# Residue Edits in a 63-Residue Minibinder Against Carbon Monoxide Dehydrogenase Subunit G

The target is carbon monoxide dehydrogenase subunit G from Metallosphaera; the sequence shown may be one domain of it.

Target sequence: MSKIGGVEKVRDNDKAMTFLSDYRNLLECIPGVRRMESGRFVVEASIGPMRVELSGEVKEHKVTGRQVTNLMEVLGPGLTLVIKTIVEVGDNELNWSADYDISGALAKALQNTIGREAERVSRQIISCTVSKINAK

Starting binder sequence: HKMTPAEKRSDLKLLRKFAPGFKAAIDAIEASGDDSAYTRAILAEYKGNYATLLESIQDVENN

Structure prediction before any mutation:
Amino acid sequence: MSKIGGVEKVRDNDKAMTFLSDYRNLLECIPGVRRMESGRFVVEASIGPMRVELSGEVKEHKVTGRQVTNLMEVLGPGLTLVIKTIVEVGDNELNWSADYDISGALAKALQNTIGREAERVSRQIISCTVSKINAK
Amino acid sequence: HKMTPAEKRSDLKLLRKFAPGFKAAIDAIEASGDDSAYTRAILAEYKGNYATLLESIQDVENN
Repeated sequence: MSKIGGVEKVRDNDKAMTFLSDYRNLLECIPGVRRMESGRFVVEASIGPMRVELSGEVKEHKVTGRQVTNLMEVLGPGLTLVIKTIVEVGDNELNWSADYDISGALAKALQNTIGREAERVSRQIISCTVSKINAK
Repeated sequence: HKMTPAEKRSDLKLLRKFAPGFKAAIDAIEASGDDSAYTRAILAEYKGNYATLLESIQDVENN
């Protein structure tokens, strides 16, 4: 199990909450995402030098006050990735964390490489999200 | 905990697909002559991954 997080600046707290309340906005920020429908999506990703097709599904997206919790499951050959993301918005900041758990035969062999890729993608999603929230 | 023969075949097929992919990438990087710090880190990571994949294959074969 790995954990990452950070604090990002947002110019408008209410706009941030509105944007984050719709999980489709987060899915649109996944690099390489395709075939988004009803919380399900397909993404082409790299595991080291190998390209793989992954299938993802949003299992939960919950808004409580100024906190958004998202649970996502991503499946590939010999790979199950479960990602829990928590975002809190306040004081013109987006305070986020993501915990992920990686399992399966391929995951056991390549855990560190898959973990680094998952972290890189998660940071890209957050960067894209913040950029869209702050756009005018 | 024991794997079924079907589970062993499925895992081995997958691992045996990925291991040569990493080996080929390692060989290509070494042949390129690229000695940058970034490339050295990628090479080291891929070598570790390749070793782990080979270990996993042996573990599944011995299970």

Every structure and every outcome below was computed by a model rather than measured, so whether any of these designs really binds is unknown.

## Trial 1: Phe18 to Met

Phe18, on the binder's first helix, packed against target residues Ile47, Met50, Val52, Leu106 and Leu110. The edit replaced its aromatic ring with a flexible, unbranched side chain. The variant was less likely to bind, by the model, and the starting design remained the best so far. Met18 kept contact only with the target's Met50 and Leu106. The probable reason is that the thinner side chain covered less of this greasy surface.

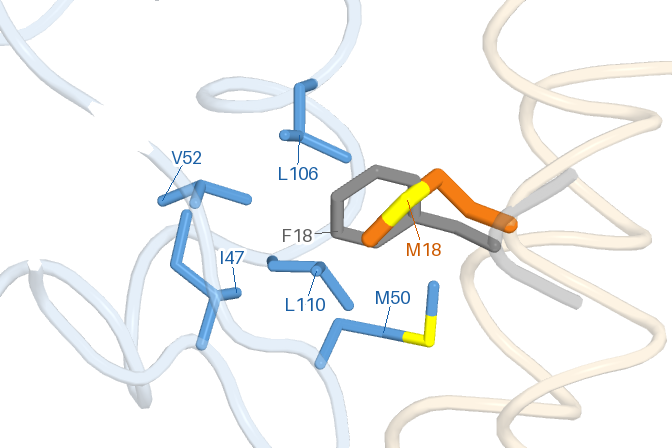
Close-up of Phe18 to Met, with the old side chain in gray, the new one in orange and target residues Ile47, Met50, Val52, Leu106 and Leu110 in blue. Only one of the repeated predictions is pictured each time, with dashes for its possible hydrogen bonds; a bond that most other predictions lack is treated as absent in the text.

## Trial 2: Phe18 to Leu

The same binder residue, with the same five target contacts, was next changed to Leu, which is also hydrophobic but smaller and not aromatic. This edit was predicted to destabilize the complex severely, and it was not kept. The model no longer settled on a reliable placement for the binder, so no new contacts can be described. Loss of the ring's bulk may have contributed, although that alone does not explain why Leu fared worse than Met.

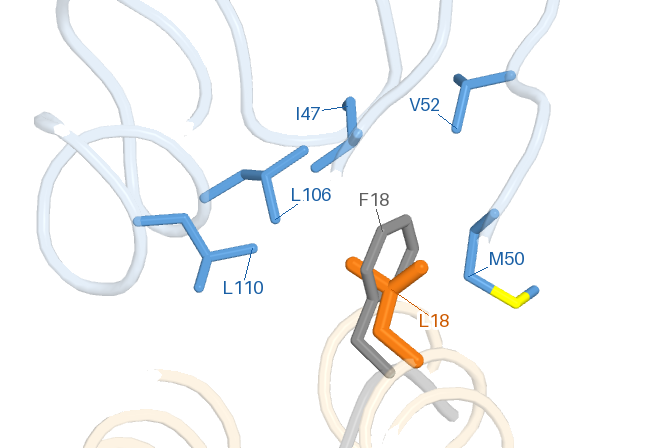
Close-up of Phe18 to Leu, showing target residues Ile47, Met50, Val52, Leu106 and Leu110.

## Trial 3: Leu15 to Asp

Leu15, also on the binder's first helix, made only slight contact with the target's Ala105 and Ala109. The edit exchanged a hydrophobic side chain for a negatively charged one. It was computed to be highly unfavorable, and the best design so far stayed unchanged. The modelled complex lost its dependable pose. A charge placed beside two nonpolar alanines is a likely cause, since it would have to give up water without an evident partner.

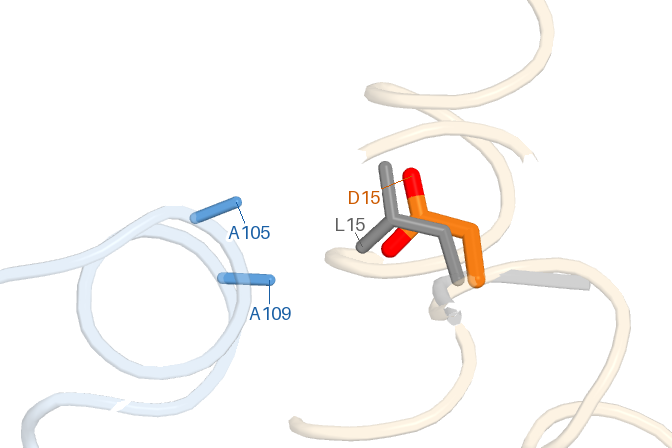
Close-up of Leu15 to Asp, with the variant laid onto the earlier design's pose and target residues Ala105 and Ala109 shown.

## Trial 4: Leu53 to Ile

Leu53, on the binder's second helix, packed against the target's Ala109 and Leu110. Ile has the same number of carbons but branches closer to the backbone. The edit was expected to reduce affinity, and Leu53 was retained. Ile53 still touched the target's Leu110 but no longer packed on Ala109. Because the two side chains are equally greasy, the difference probably lay in shape rather than hydrophobicity.

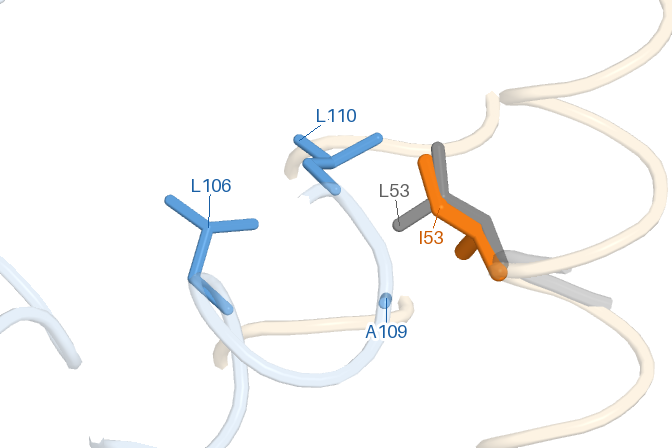
Close-up of Leu53 to Ile, showing target residues Leu106, Ala109 and Leu110.

## Trial 5: Leu53 to Trp

At the same binder position, Leu53 was changed to Trp, a much larger aromatic residue, where the original had packed on the target's Ala109 and Leu110. By the model, the variant was far less likely to bind, and it was set aside. No trustworthy arrangement of the two chains emerged. The large ring system was perhaps too bulky for the space available between the helices of binder and target.

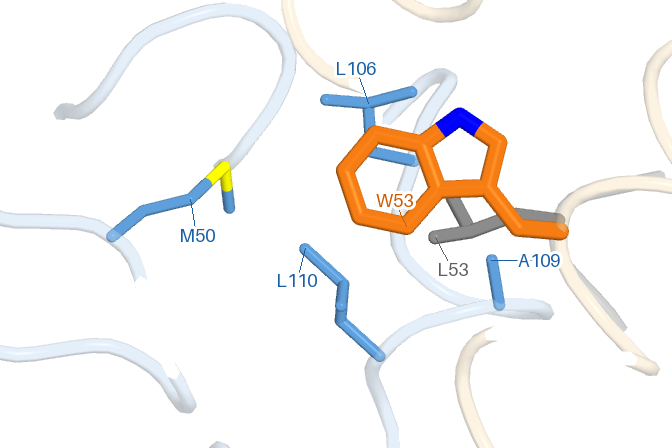
Close-up of Leu53 to Trp, showing target residues Met50, Leu106, Ala109 and Leu110.

## Trial 6: Asp11 to Asn

Asp11, on the binder's first helix, packed against the target's Ala105. Asn is nearly the same size but carries no charge. The edit was computed to be neutral, leaving the best design so far as it was. Asn11 packed on the target's Ala105 just as Asp11 had. With no charged target partner modelled at this position, removing the charge would plausibly matter little.

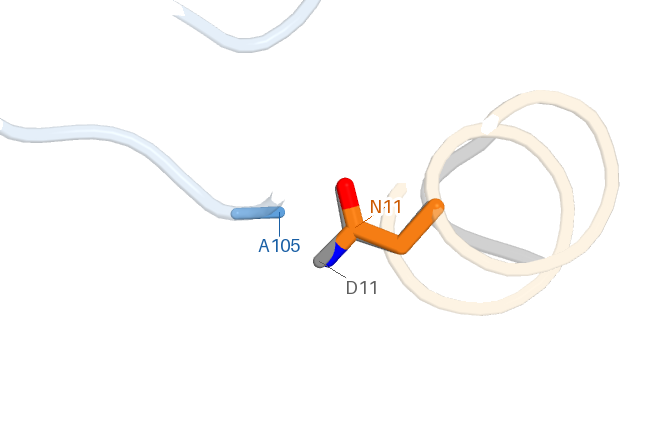
Close-up of Asp11 to Asn, showing target residue Ala105.

## Trial 7: Ser56 to Asp

Ser56, on the binder's second helix, lay at the edge of the target's Ala109 with little contact. The edit replaced a small polar side chain with a negatively charged one. It was predicted to stabilize the complex, and Asp56 was carried forward. The new residue formed a salt bridge with the target's Lys108, and this pairing of opposite charges is the likely source of the gain.

Contacts also shifted elsewhere. In the binder, Leu15 now packed on the target's Leu106, Phe18 on Pro77 and Thr52 on Lys108, while Phe18 lost Ile47 and Leu53 lost Leu110.

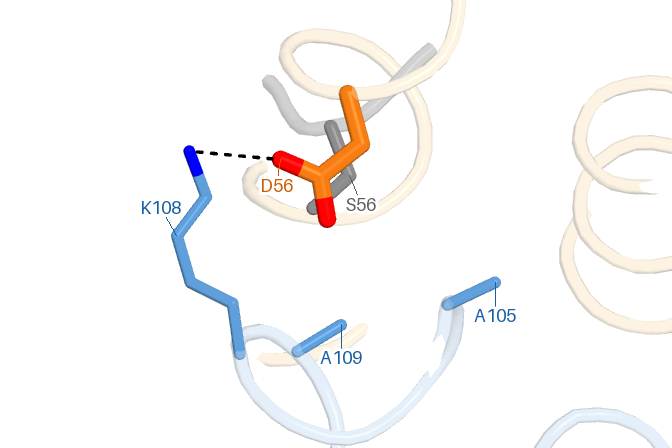
Close-up of Ser56 to Asp, showing target residues Ala105, Lys108 and Ala109.

## Trial 8: Phe18 to Trp

In the design carrying Asp56, the binder's Phe18 packed on the target's Met50, Val52, Pro77, Leu106 and Leu110. The edit kept an aromatic side chain but made it larger. It was computed to be favorable, and Trp18 joined Asp56 in the best design so far. Trp18 packed on the target's Ile47, Met50, Val52, Leu106 and Leu110, regaining Ile47 and giving up Pro77. The binder's Glu45 also gained packing on the target's Thr113. A broad aromatic surface seems well matched to this nonpolar patch.

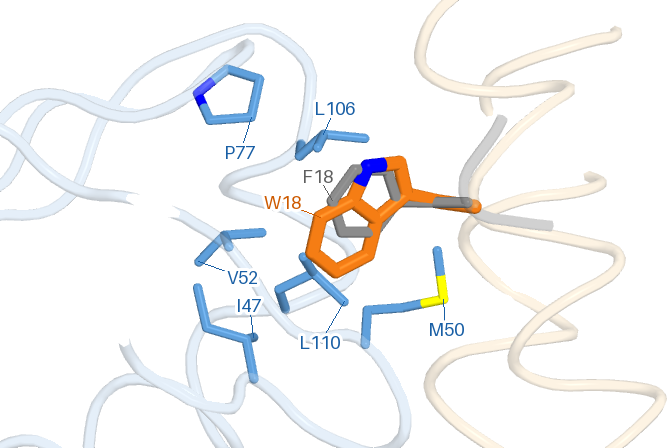
Close-up of Phe18 to Trp, showing target residues Ile47, Met50, Val52, Pro77, Leu106 and Leu110.

## Trial 9: Trp18 to Val

Trp18, with its five hydrophobic contacts on the target, was then changed to Val, a small branched side chain. The model expected this to reduce affinity, so Trp18 stayed. Val18 reached only the target's Met50 and Leu106, losing Ile47, Val52 and Leu110. Its small size probably left much of the patch uncovered, even though its hydrophobic character suited the surroundings.

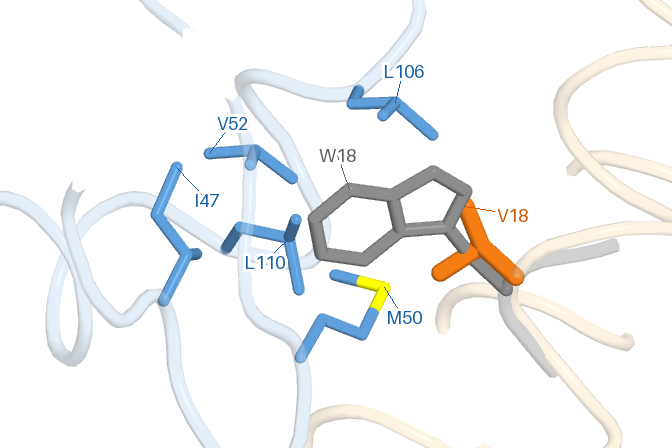
Close-up of Trp18 to Val, showing target residues Ile47, Met50, Val52, Leu106 and Leu110.

## Trial 10: Ile42 to Met

Ile42, on the binder's second helix, made a marginal contact with the target's Arg116. The edit substituted a longer, more flexible hydrophobic side chain. No meaningful change in binding was predicted, and Ile42 was kept. Met42 held no stable contact with the target. So little interaction existed here beforehand that its loss would be expected to cost little.

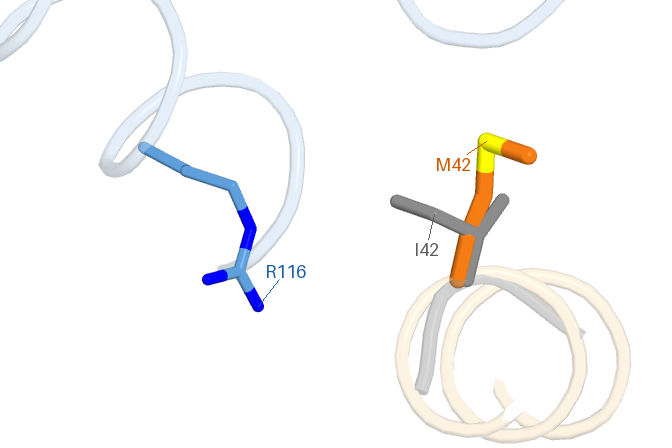
Close-up of Ile42 to Met, showing target residue Arg116.

## Trial 11: Leu14 to Val

Leu14, on the binder's first helix, packed against the target's Pro77. Val is also hydrophobic, but shorter. The variant was more likely to bind, by the model, and Val14 was carried forward alongside Trp18 and Asp56. Val14 packed on the target's Pro77, Gly78 and Leu106, while the binder's neighboring Leu15 lost its packing on Leu106. The smaller side chain may have allowed a closer fit against this loop, although the contacts do not prove it.

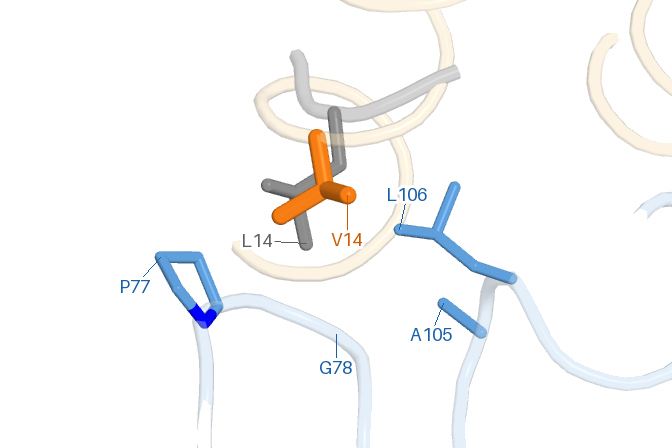
Close-up of Leu14 to Val, showing target residues Pro77, Gly78, Ala105 and Leu106.

## Trial 12: Thr52 to Trp

Thr52, on the binder's second helix, packed on the target's Lys108 and Ala109. The edit introduced a far larger aromatic side chain. It was predicted to destabilize the complex, and Thr52 remained. Trp52 packed on the same two target residues, so the contacts themselves do not account for the loss. Excess bulk is a possible explanation.

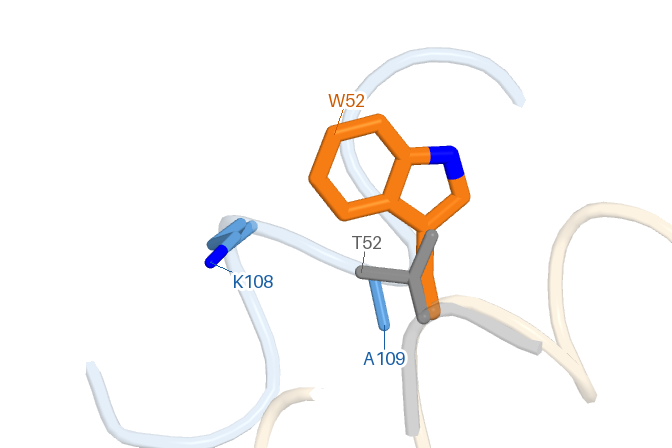
Close-up of Thr52 to Trp, showing target residues Lys108 and Ala109.

## Trial 13: Thr52 to Val

The same Thr52 was also changed to Val, which is close to Thr in size but lacks its hydroxyl group. The model rated the two about equally, and the best design so far was left alone. Val52 kept the packing on the target's Lys108 and Ala109. Thr's hydroxyl had no modelled hydrogen bond to the target, which fits the lack of effect.

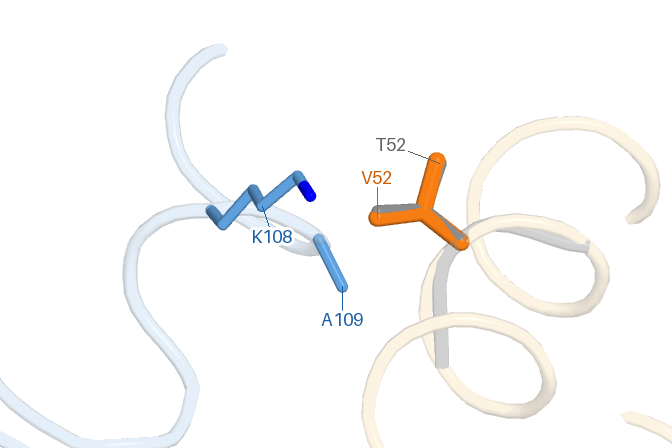
Close-up of Thr52 to Val, showing target residues Lys108 and Ala109.

## Trial 14: Asn49 to Leu

Asn49, on the binder's second helix, packed on the target's Leu110 and formed a hydrogen bond with Thr113. Leu is similar in size but cannot form a side-chain hydrogen bond. The edit was computed to be strongly unfavorable, and Asn49 was retained. Leu49 still packed on the target's Leu110, but the bond to Thr113 was gone, as was the packing of the binder's Thr52 on Lys108. Losing the polar link to Thr113 is the likeliest reason.

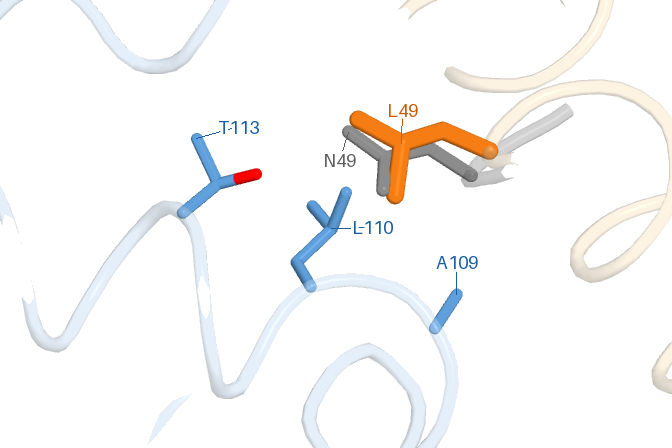
Close-up of Asn49 to Leu, showing target residues Ala109, Leu110 and Thr113.

## Trial 15: Leu53 to Ile

This edit was repeated in the improved design, where the binder's Leu53 packed only on the target's Ala109. It was again expected to reduce affinity, and Leu53 stayed. Ile53 packed on Ala109 as well, so the listed contacts do not explain the result. The different branching of the side chain may matter in both settings.

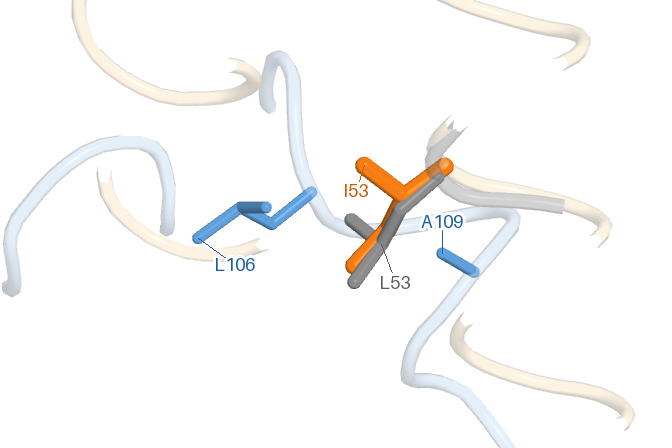
Close-up of Leu53 to Ile in the later design, showing target residues Leu106 and Ala109.

## Trial 16: Glu45 to Ser

Glu45, on the binder's second helix, formed a hydrogen bond with the target's Thr113 and a salt bridge with Arg116. Ser is shorter and uncharged. The edit was predicted to destabilize the complex greatly, and Glu45 was kept. The model could not place the variant with confidence. Ser cannot replace a salt bridge to Arg116, which probably explains much of the damage.

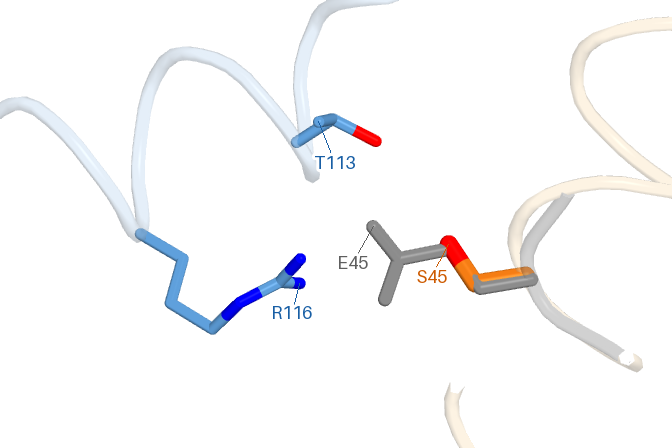
Close-up of Glu45 to Ser, with the variant laid onto the earlier design's pose and target residues Thr113 and Arg116 shown.

## Trial 17: Leu15 to Ile

Leu15, on the binder's first helix, now had only slight contact with the target's Ala105 and Leu106. The edit changed its branching but not its hydrophobic character. By the model, the variant was less likely to bind, and Leu15 remained. Ile15 made the same slight contacts, so the interface offers no clear explanation.

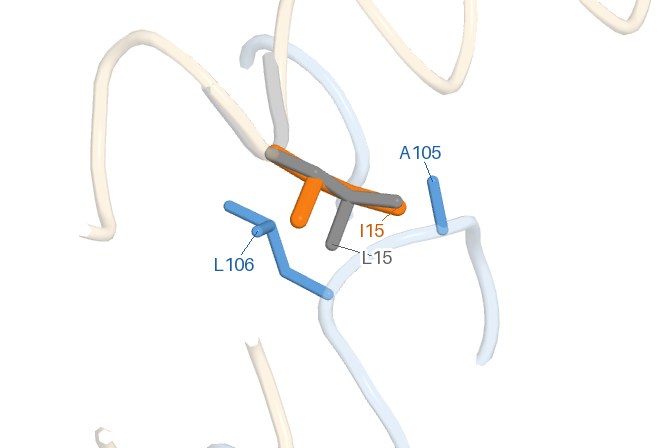
Close-up of Leu15 to Ile, showing target residues Ala105 and Leu106.

## Final design: Val14, Trp18 and Asp56

The overall best was the design from Trial 11, which combined Ser56 to Asp, Phe18 to Trp and Leu14 to Val. It was computed to be far more favorable than the starting design.

Final binder sequence: HKMTPAEKRSDLKVLRKWAPGFKAAIDAIEASGDDSAYTRAILAEYKGNYATLLEDIQDVENN

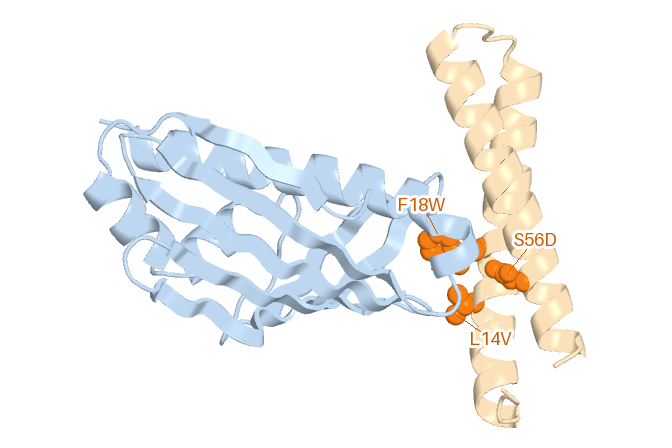
The whole final complex, with the target in pale blue, the binder in pale orange and the side chains that differ from the start as orange spheres.

## What this target wants from a binder

The predictions favor a broad aromatic side chain at binder position 18, facing the target's Ile47, Met50, Val52, Leu106 and Leu110. Trp was preferred to Phe, while Met, Leu and Val all fell short. At position 14, beside the target's Pro77, Val was preferred to Leu.

The second helix needs well-placed polar groups. Glu45 pairs with the target's Arg116 and Thr113, and Asn49 also bonds to Thr113; the one replacement tried at each was heavily penalized. Asp56 adds a salt bridge to Lys108, a positive charge that favors an acidic partner.

Leu is the best residue tried at positions 15 and 53, although contacts alone do not show why Ile is poorer at either. Position 52 tolerates Thr or Val but not Trp, and positions 11 and 42 accepted the mild changes tested.

What to avoid, by these predictions, is a charge at position 15, a large ring at 52 or 53, a small or non-aromatic side chain at 18, and the loss of polar partners for Thr113 and Arg116.